Student: The target is a cystatin domain-containing protein from Mesocestoides corti: MSCKGVYMLLFVGLFLAFSEAQMGLLGGRRRMSRERLDSQEIQELVRAALKSSSPCSELVEIVDGTVQIVSGIKYQFSVRTAPKSSCGFADEGNPVSRLMIYLPAGRGSRPVYSTA

The starting minibinder is: NTEKEYEKIAELYASFDDIQRYDLLEIMVDELGDLNDEEFEKQLKFILKMLKNSSEKIYEKIMAKLKVVEAKRQ

Where do they meet?

Tutor: The target offers hydrophobic strand residues (V67, I69, I73, Y75, L103), charged helix residues (R36, E41), and loops around L25, R30, S71 and A105. All structures and outcomes here are computed, with no laboratory measurement behind them.

Student: The starting design is our baseline. What do Y6H, L12E and K61V do to it?

Tutor: Together they are predicted to weaken binding. E12 keeps L12's contact with target S71 and hydrogen-bonds to the backbone of G72, but V61 cannot form K61's salt bridge to target E41. Position 6 makes no steady contact either way. The lost bridge may contribute, though no replacement is isolated.

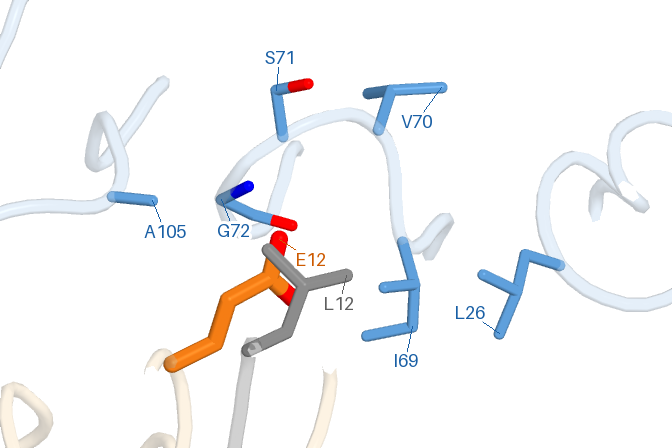
L12E near target S71, G72 and A105, with the old side chain gray, the new one orange and target residues blue. Throughout, dashed lines are the polar contacts of just the one model drawn; the description keeps to bonds found in a majority of the models.

Student: What about E5F with F16Q?

Tutor: The pair is expected to hurt badly, leaving no reliable binding pose. E5 only grazes the target, whereas the binder's loop residue F16 rests against target G72, I73 and A105. Polar glutamine probably covers that nonpolar patch poorly.

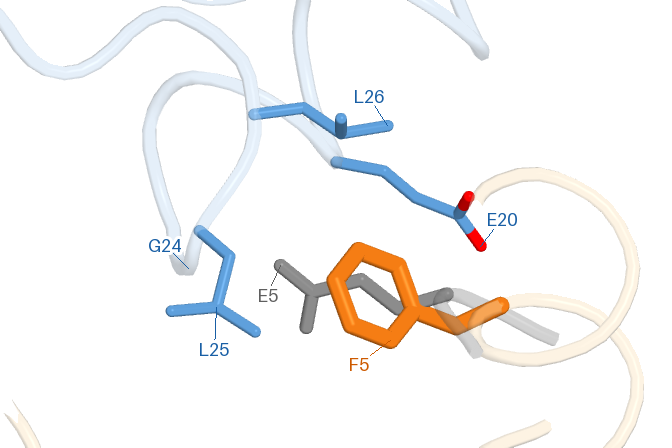
E5F near target G24 and L26, overlaid on the earlier pose.

Student: And N1Y alone?

Tutor: It is predicted to weaken binding sharply, with no dependable pose. N1, at the binder's tip, has no steady target contact, so the contacts do not explain this.

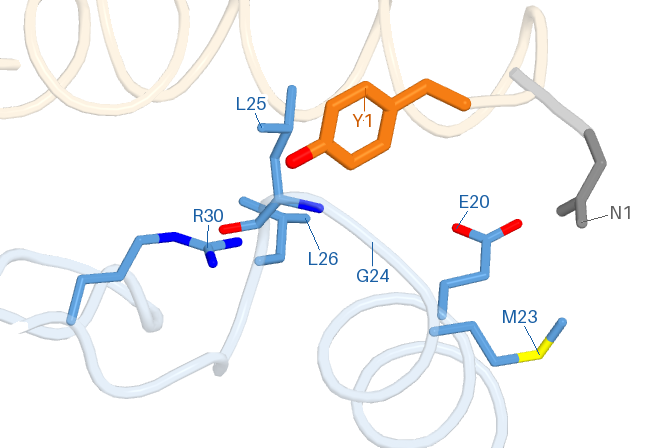
N1Y near target M23, L25 and L26, overlaid on the earlier pose.

Student: How do D23E and E31L fare?

Tutor: They are expected to hurt greatly, and the pose becomes uncertain. In the binder's second helix, D23 pairs with target R36 and hydrogen-bonds to Y75, while E31 pairs with target R30. Glutamate keeps the charge at 23 but may be too long, and leucine cannot form a salt bridge.

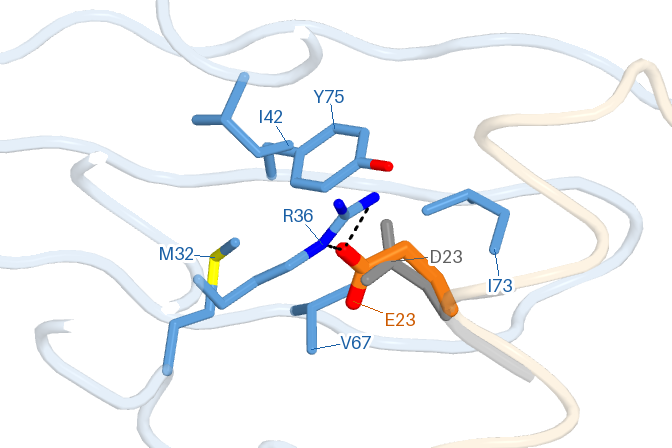
D23E beside target R36 and Y75.

Student: Next come E26Y, I27M and K61Q.

Tutor: Predicted binding weakens severely, with no settled pose. E26 hardly reaches the target, but I27 nestles against target R30, V67 and I69, where longer methionine may fit poorly. Glutamine also removes the charge K61 offers target E41.

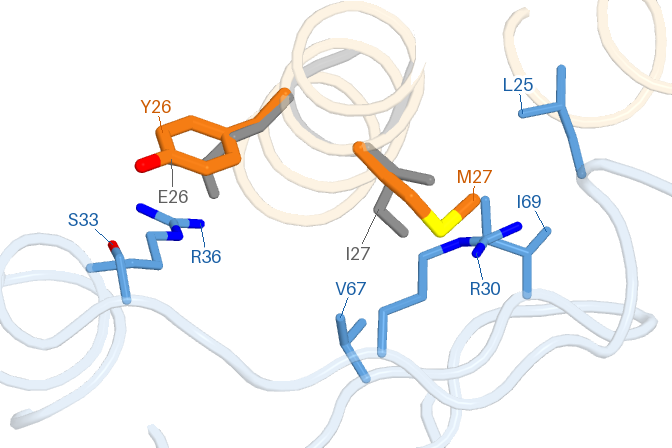
I27M and E26Y near target R30, R36, V67 and I69, overlaid on the earlier pose.

Student: What if Y6F and Y22F each remove a hydroxyl?

Tutor: That is expected to hurt. F6 gains contact with target L25, and F22 lies against target R36 just as tyrosine does, so the contacts give no clear reason.

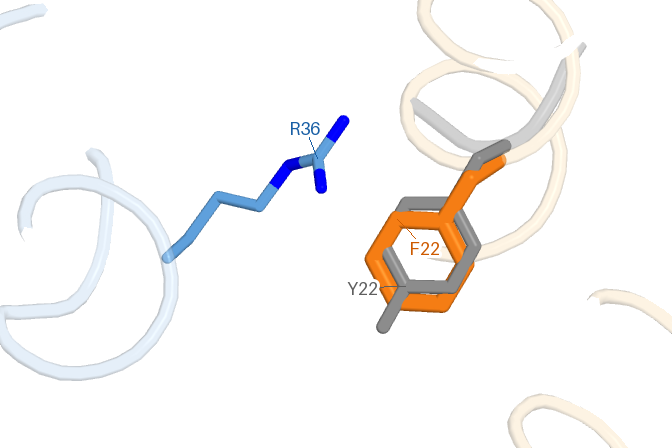
Y22F beside target R36.

Student: And Y22F combined with L12R and I19T?

Tutor: This trial is predicted to weaken binding greatly, and no convincing pose emerges. In the baseline, L12 touches target S71, Y22 touches R36, and I19 leans on E41. Smaller, polar threonine might loosen that packing, or arginine might crowd the S71 loop.

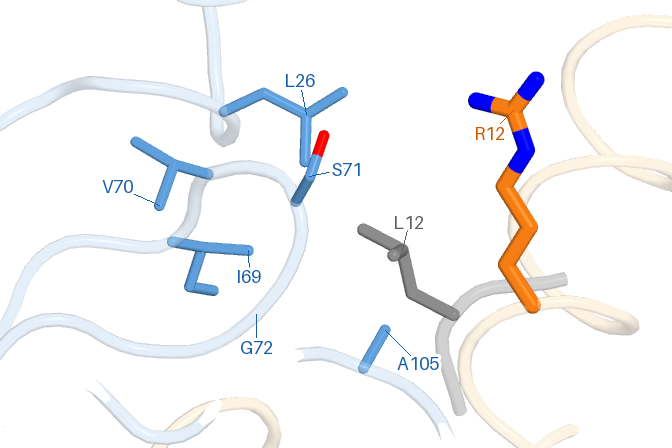
L12R near target V70, S71 and G72, overlaid on the earlier pose.

Student: What happens with N1L and E31H?

Tutor: They are expected to hurt substantially, leaving the binder's placement unclear. Histidine lacks the negative charge that E31 presents to target R30. Yet N1Y alone is similarly damaging, so position 31 cannot simply take the blame.

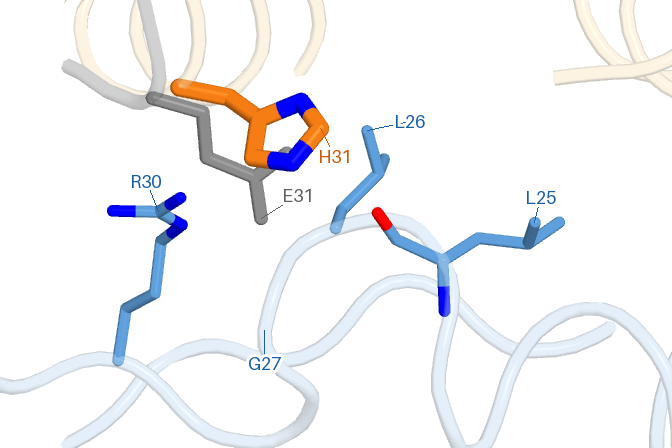
E31H near target L25 and R30.

Student: What does Q43R do?

Tutor: It is predicted to strengthen binding and becomes the baseline. Q43, in the binder's third helix, only brushes target L25; arginine hydrogen-bonds to that residue's backbone, plausibly thanks to its longer reach. Other contacts shift too: binder Y6 gains target L25, while binder F16 loses target A105.

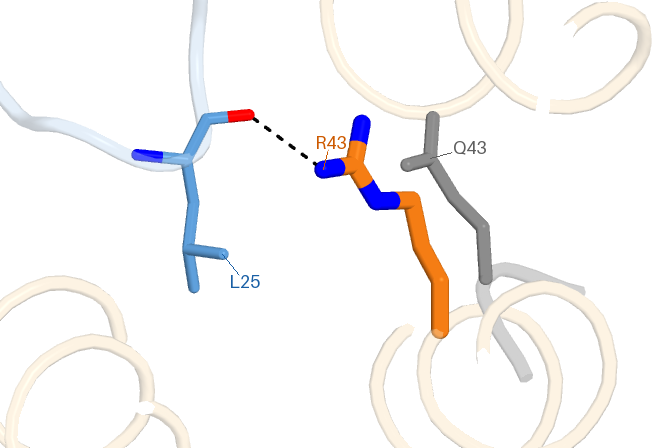
Q43R beside target L25.

Student: With R43 in place, what about I9L and L12K?

Tutor: The pair is expected to help and joins the baseline. In the first helix, L9 keeps target L26 but releases L25. L12 now touches target A105, whereas K12 lies along I69 and hydrogen-bonds to the backbones of V70 and S71. Binder F16 also regains target A105. Lysine's amine may suit that loop's carbonyls, though the trial containing L12R suggests positive charge is no guarantee.

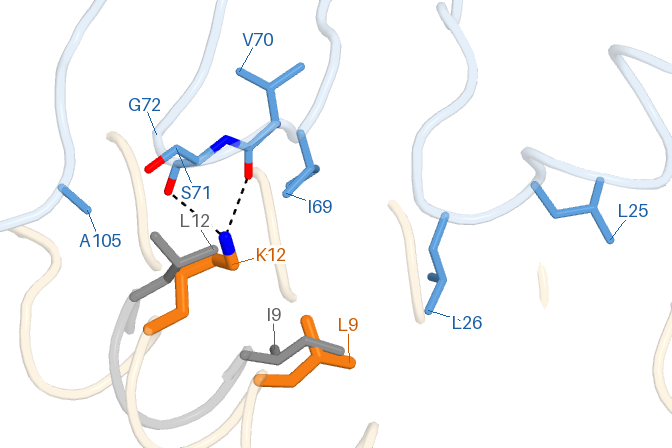
L12K and I9L near target L26, I69, V70 and S71.

Student: How about F16N and E31Q?

Tutor: They are predicted to weaken binding drastically, with no trustworthy pose. Asparagine removes the ring covering target G72, I73 and A105, and glutamine neutralizes the partner of target R30. Either loss could matter.

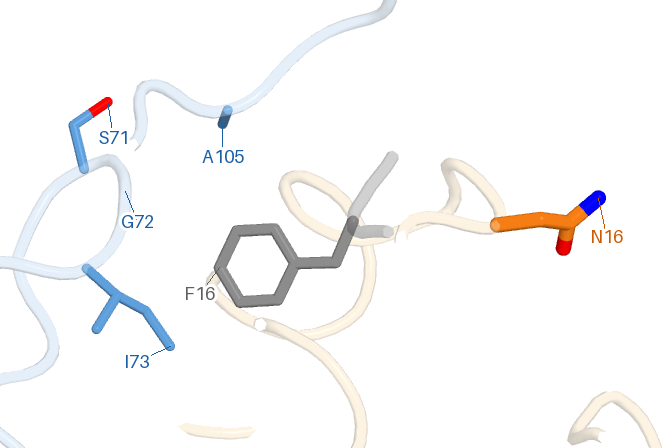
F16N near target G72, I73 and A105, overlaid on the earlier pose.

Student: And I19F, Q20L and D23N?

Tutor: These are expected to hurt heavily, leaving the docking unresolved. Leucine cannot reproduce Q20's hydrogen bonds to the backbones of target L103 and P104. Asparagine lacks D23's charge for target R36, and phenylalanine adds bulk beside target E41. Their effects cannot be separated.

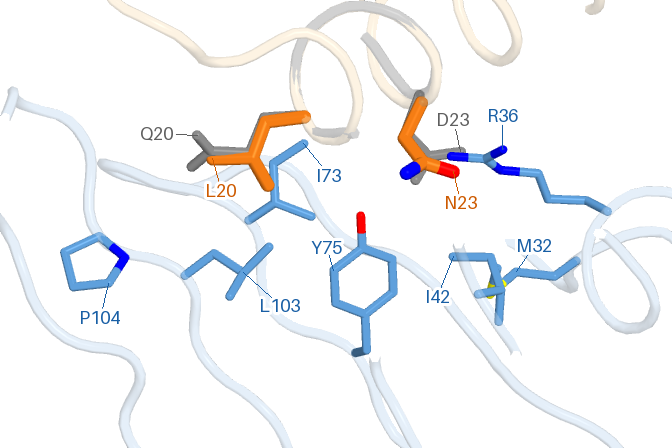
Q20L and D23N near target R36, Y75, L103 and P104, overlaid on the earlier pose.

Student: What do the aromatics D23W and E31F give?

Tutor: Predicted binding is much weaker, with no reliable arrangement. Rings can stack on arginine, but here they seem poor substitutes for the acids facing target R36 and R30.

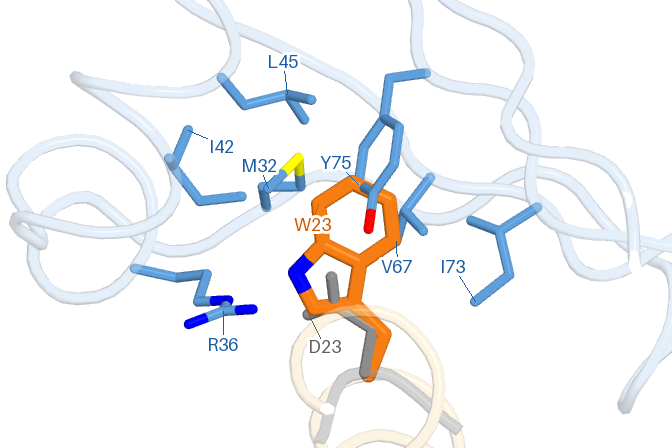
D23W near target R36 and Y75, overlaid on the earlier pose.

Student: Suppose acids go in, with Y22D and I27D?

Tutor: That is expected to hurt severely, and no clear pose remains. Despite the nearby arginines, it removes Y22's ring from target R36 and puts a charge against hydrophobic target V67 and I69, where burial is probably costly.

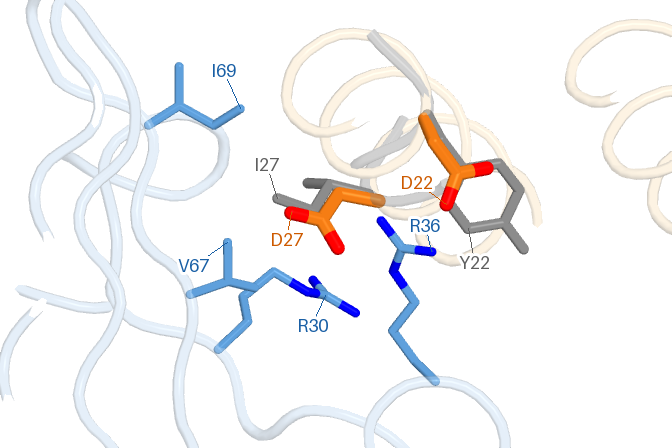
I27D and Y22D near target R30, R36, V67 and I69, overlaid on the earlier pose.

Student: What about K57Y by itself?

Tutor: It is predicted to weaken binding markedly, leaving the pose in doubt. K57, in the binder's fourth helix, forms a salt bridge with target E41 that tyrosine cannot make. This lone replacement suggests the charge matters, although the ring's bulk could contribute.

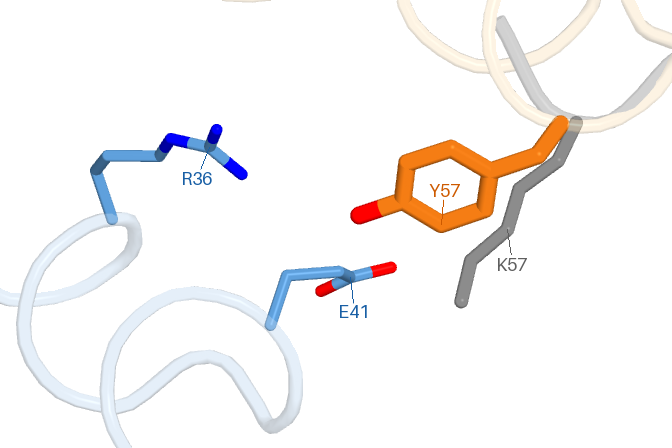
K57Y near target R36 and E41, overlaid on the earlier pose.

Student: Then I27V, E56P and K61R?

Tutor: They are expected to help, and all enter the baseline. Smaller V27 keeps target R30 and I69 but releases V67. R61 preserves the bridge to target E41, despite approaching the like charge of R36. Position 56 makes no steady contact before or after. Binder E31 gains a hydrogen bond to the backbone of target G27, while binder I19 loses its bond to target R36. The fit may improve, but no single replacement can claim the credit.

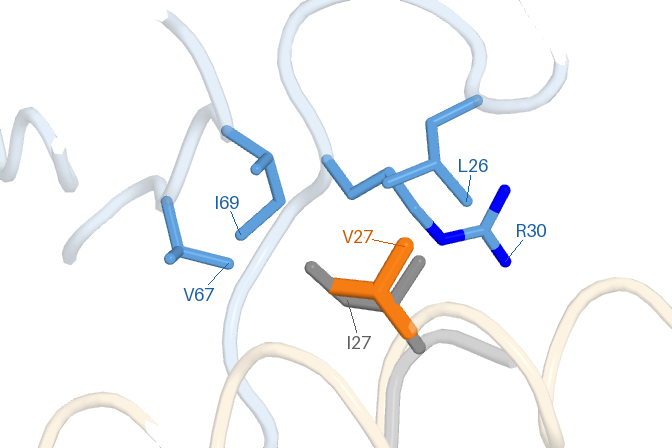
I27V near target R30, V67 and I69.

Student: And E5Y, E31G and K57N?

Tutor: They are predicted to weaken binding by a wide margin, with no credible pose. Tyrosine alters E5's contact with target L25, while the other replacements remove the charges facing target R30 and E41. Glycine may also destabilize the second helix.

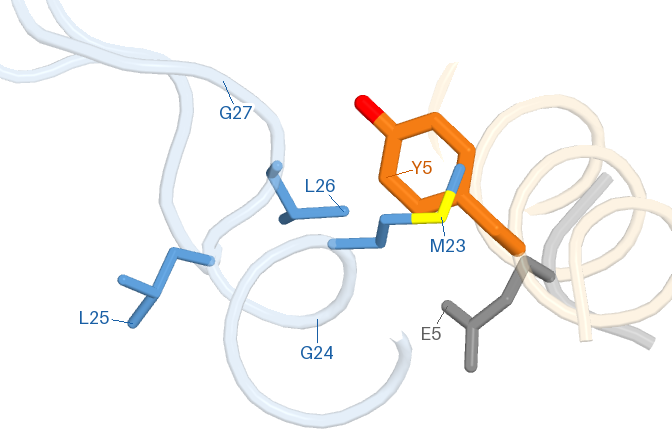
E5Y near target L25 and L26.

Student: Which design comes out best?

Tutor: The one carrying I9L, L12K, I27V, Q43R, E56P and K61R. Its modelled interface is confident, and it is predicted to bind far more strongly than the start: NTEKEYEKLAEKYASFDDIQRYDLLEVMVDELGDLNDEEFEKRLKFILKMLKNSSPKIYERIMAKLKVVEAKRQ

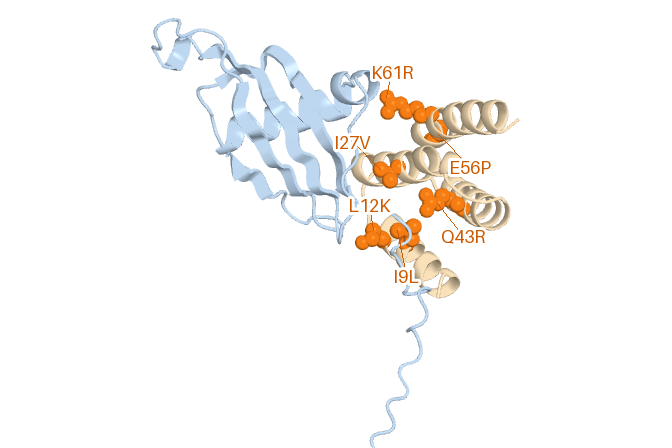
The final complex, with the target pale blue, the binder pale orange and side chains that differ from the start as orange spheres.

Student: What does this target want from a binder?

Tutor: The predictions favor complementary charges: aspartate at binder position 23 for target R36 and Y75, glutamate at 31 for R30, and lysine at 57 and arginine at 61 for E41. They favor an aromatic ring at 16 against target G72, I73 and A105, and a compact hydrophobic side chain at 27 against I69. They also favor hydrogen bonds to the target's loop backbones, from binder K12 to V70 and S71, Q20 to L103 and P104, and R43 to L25.

They disfavor removing those charges, lengthening D23, making 16 or 27 polar, and putting tyrosine at position 1. Only Q43R, K57Y and N1Y appear alone, so the other preferences are inferences from grouped replacements and modelled contacts.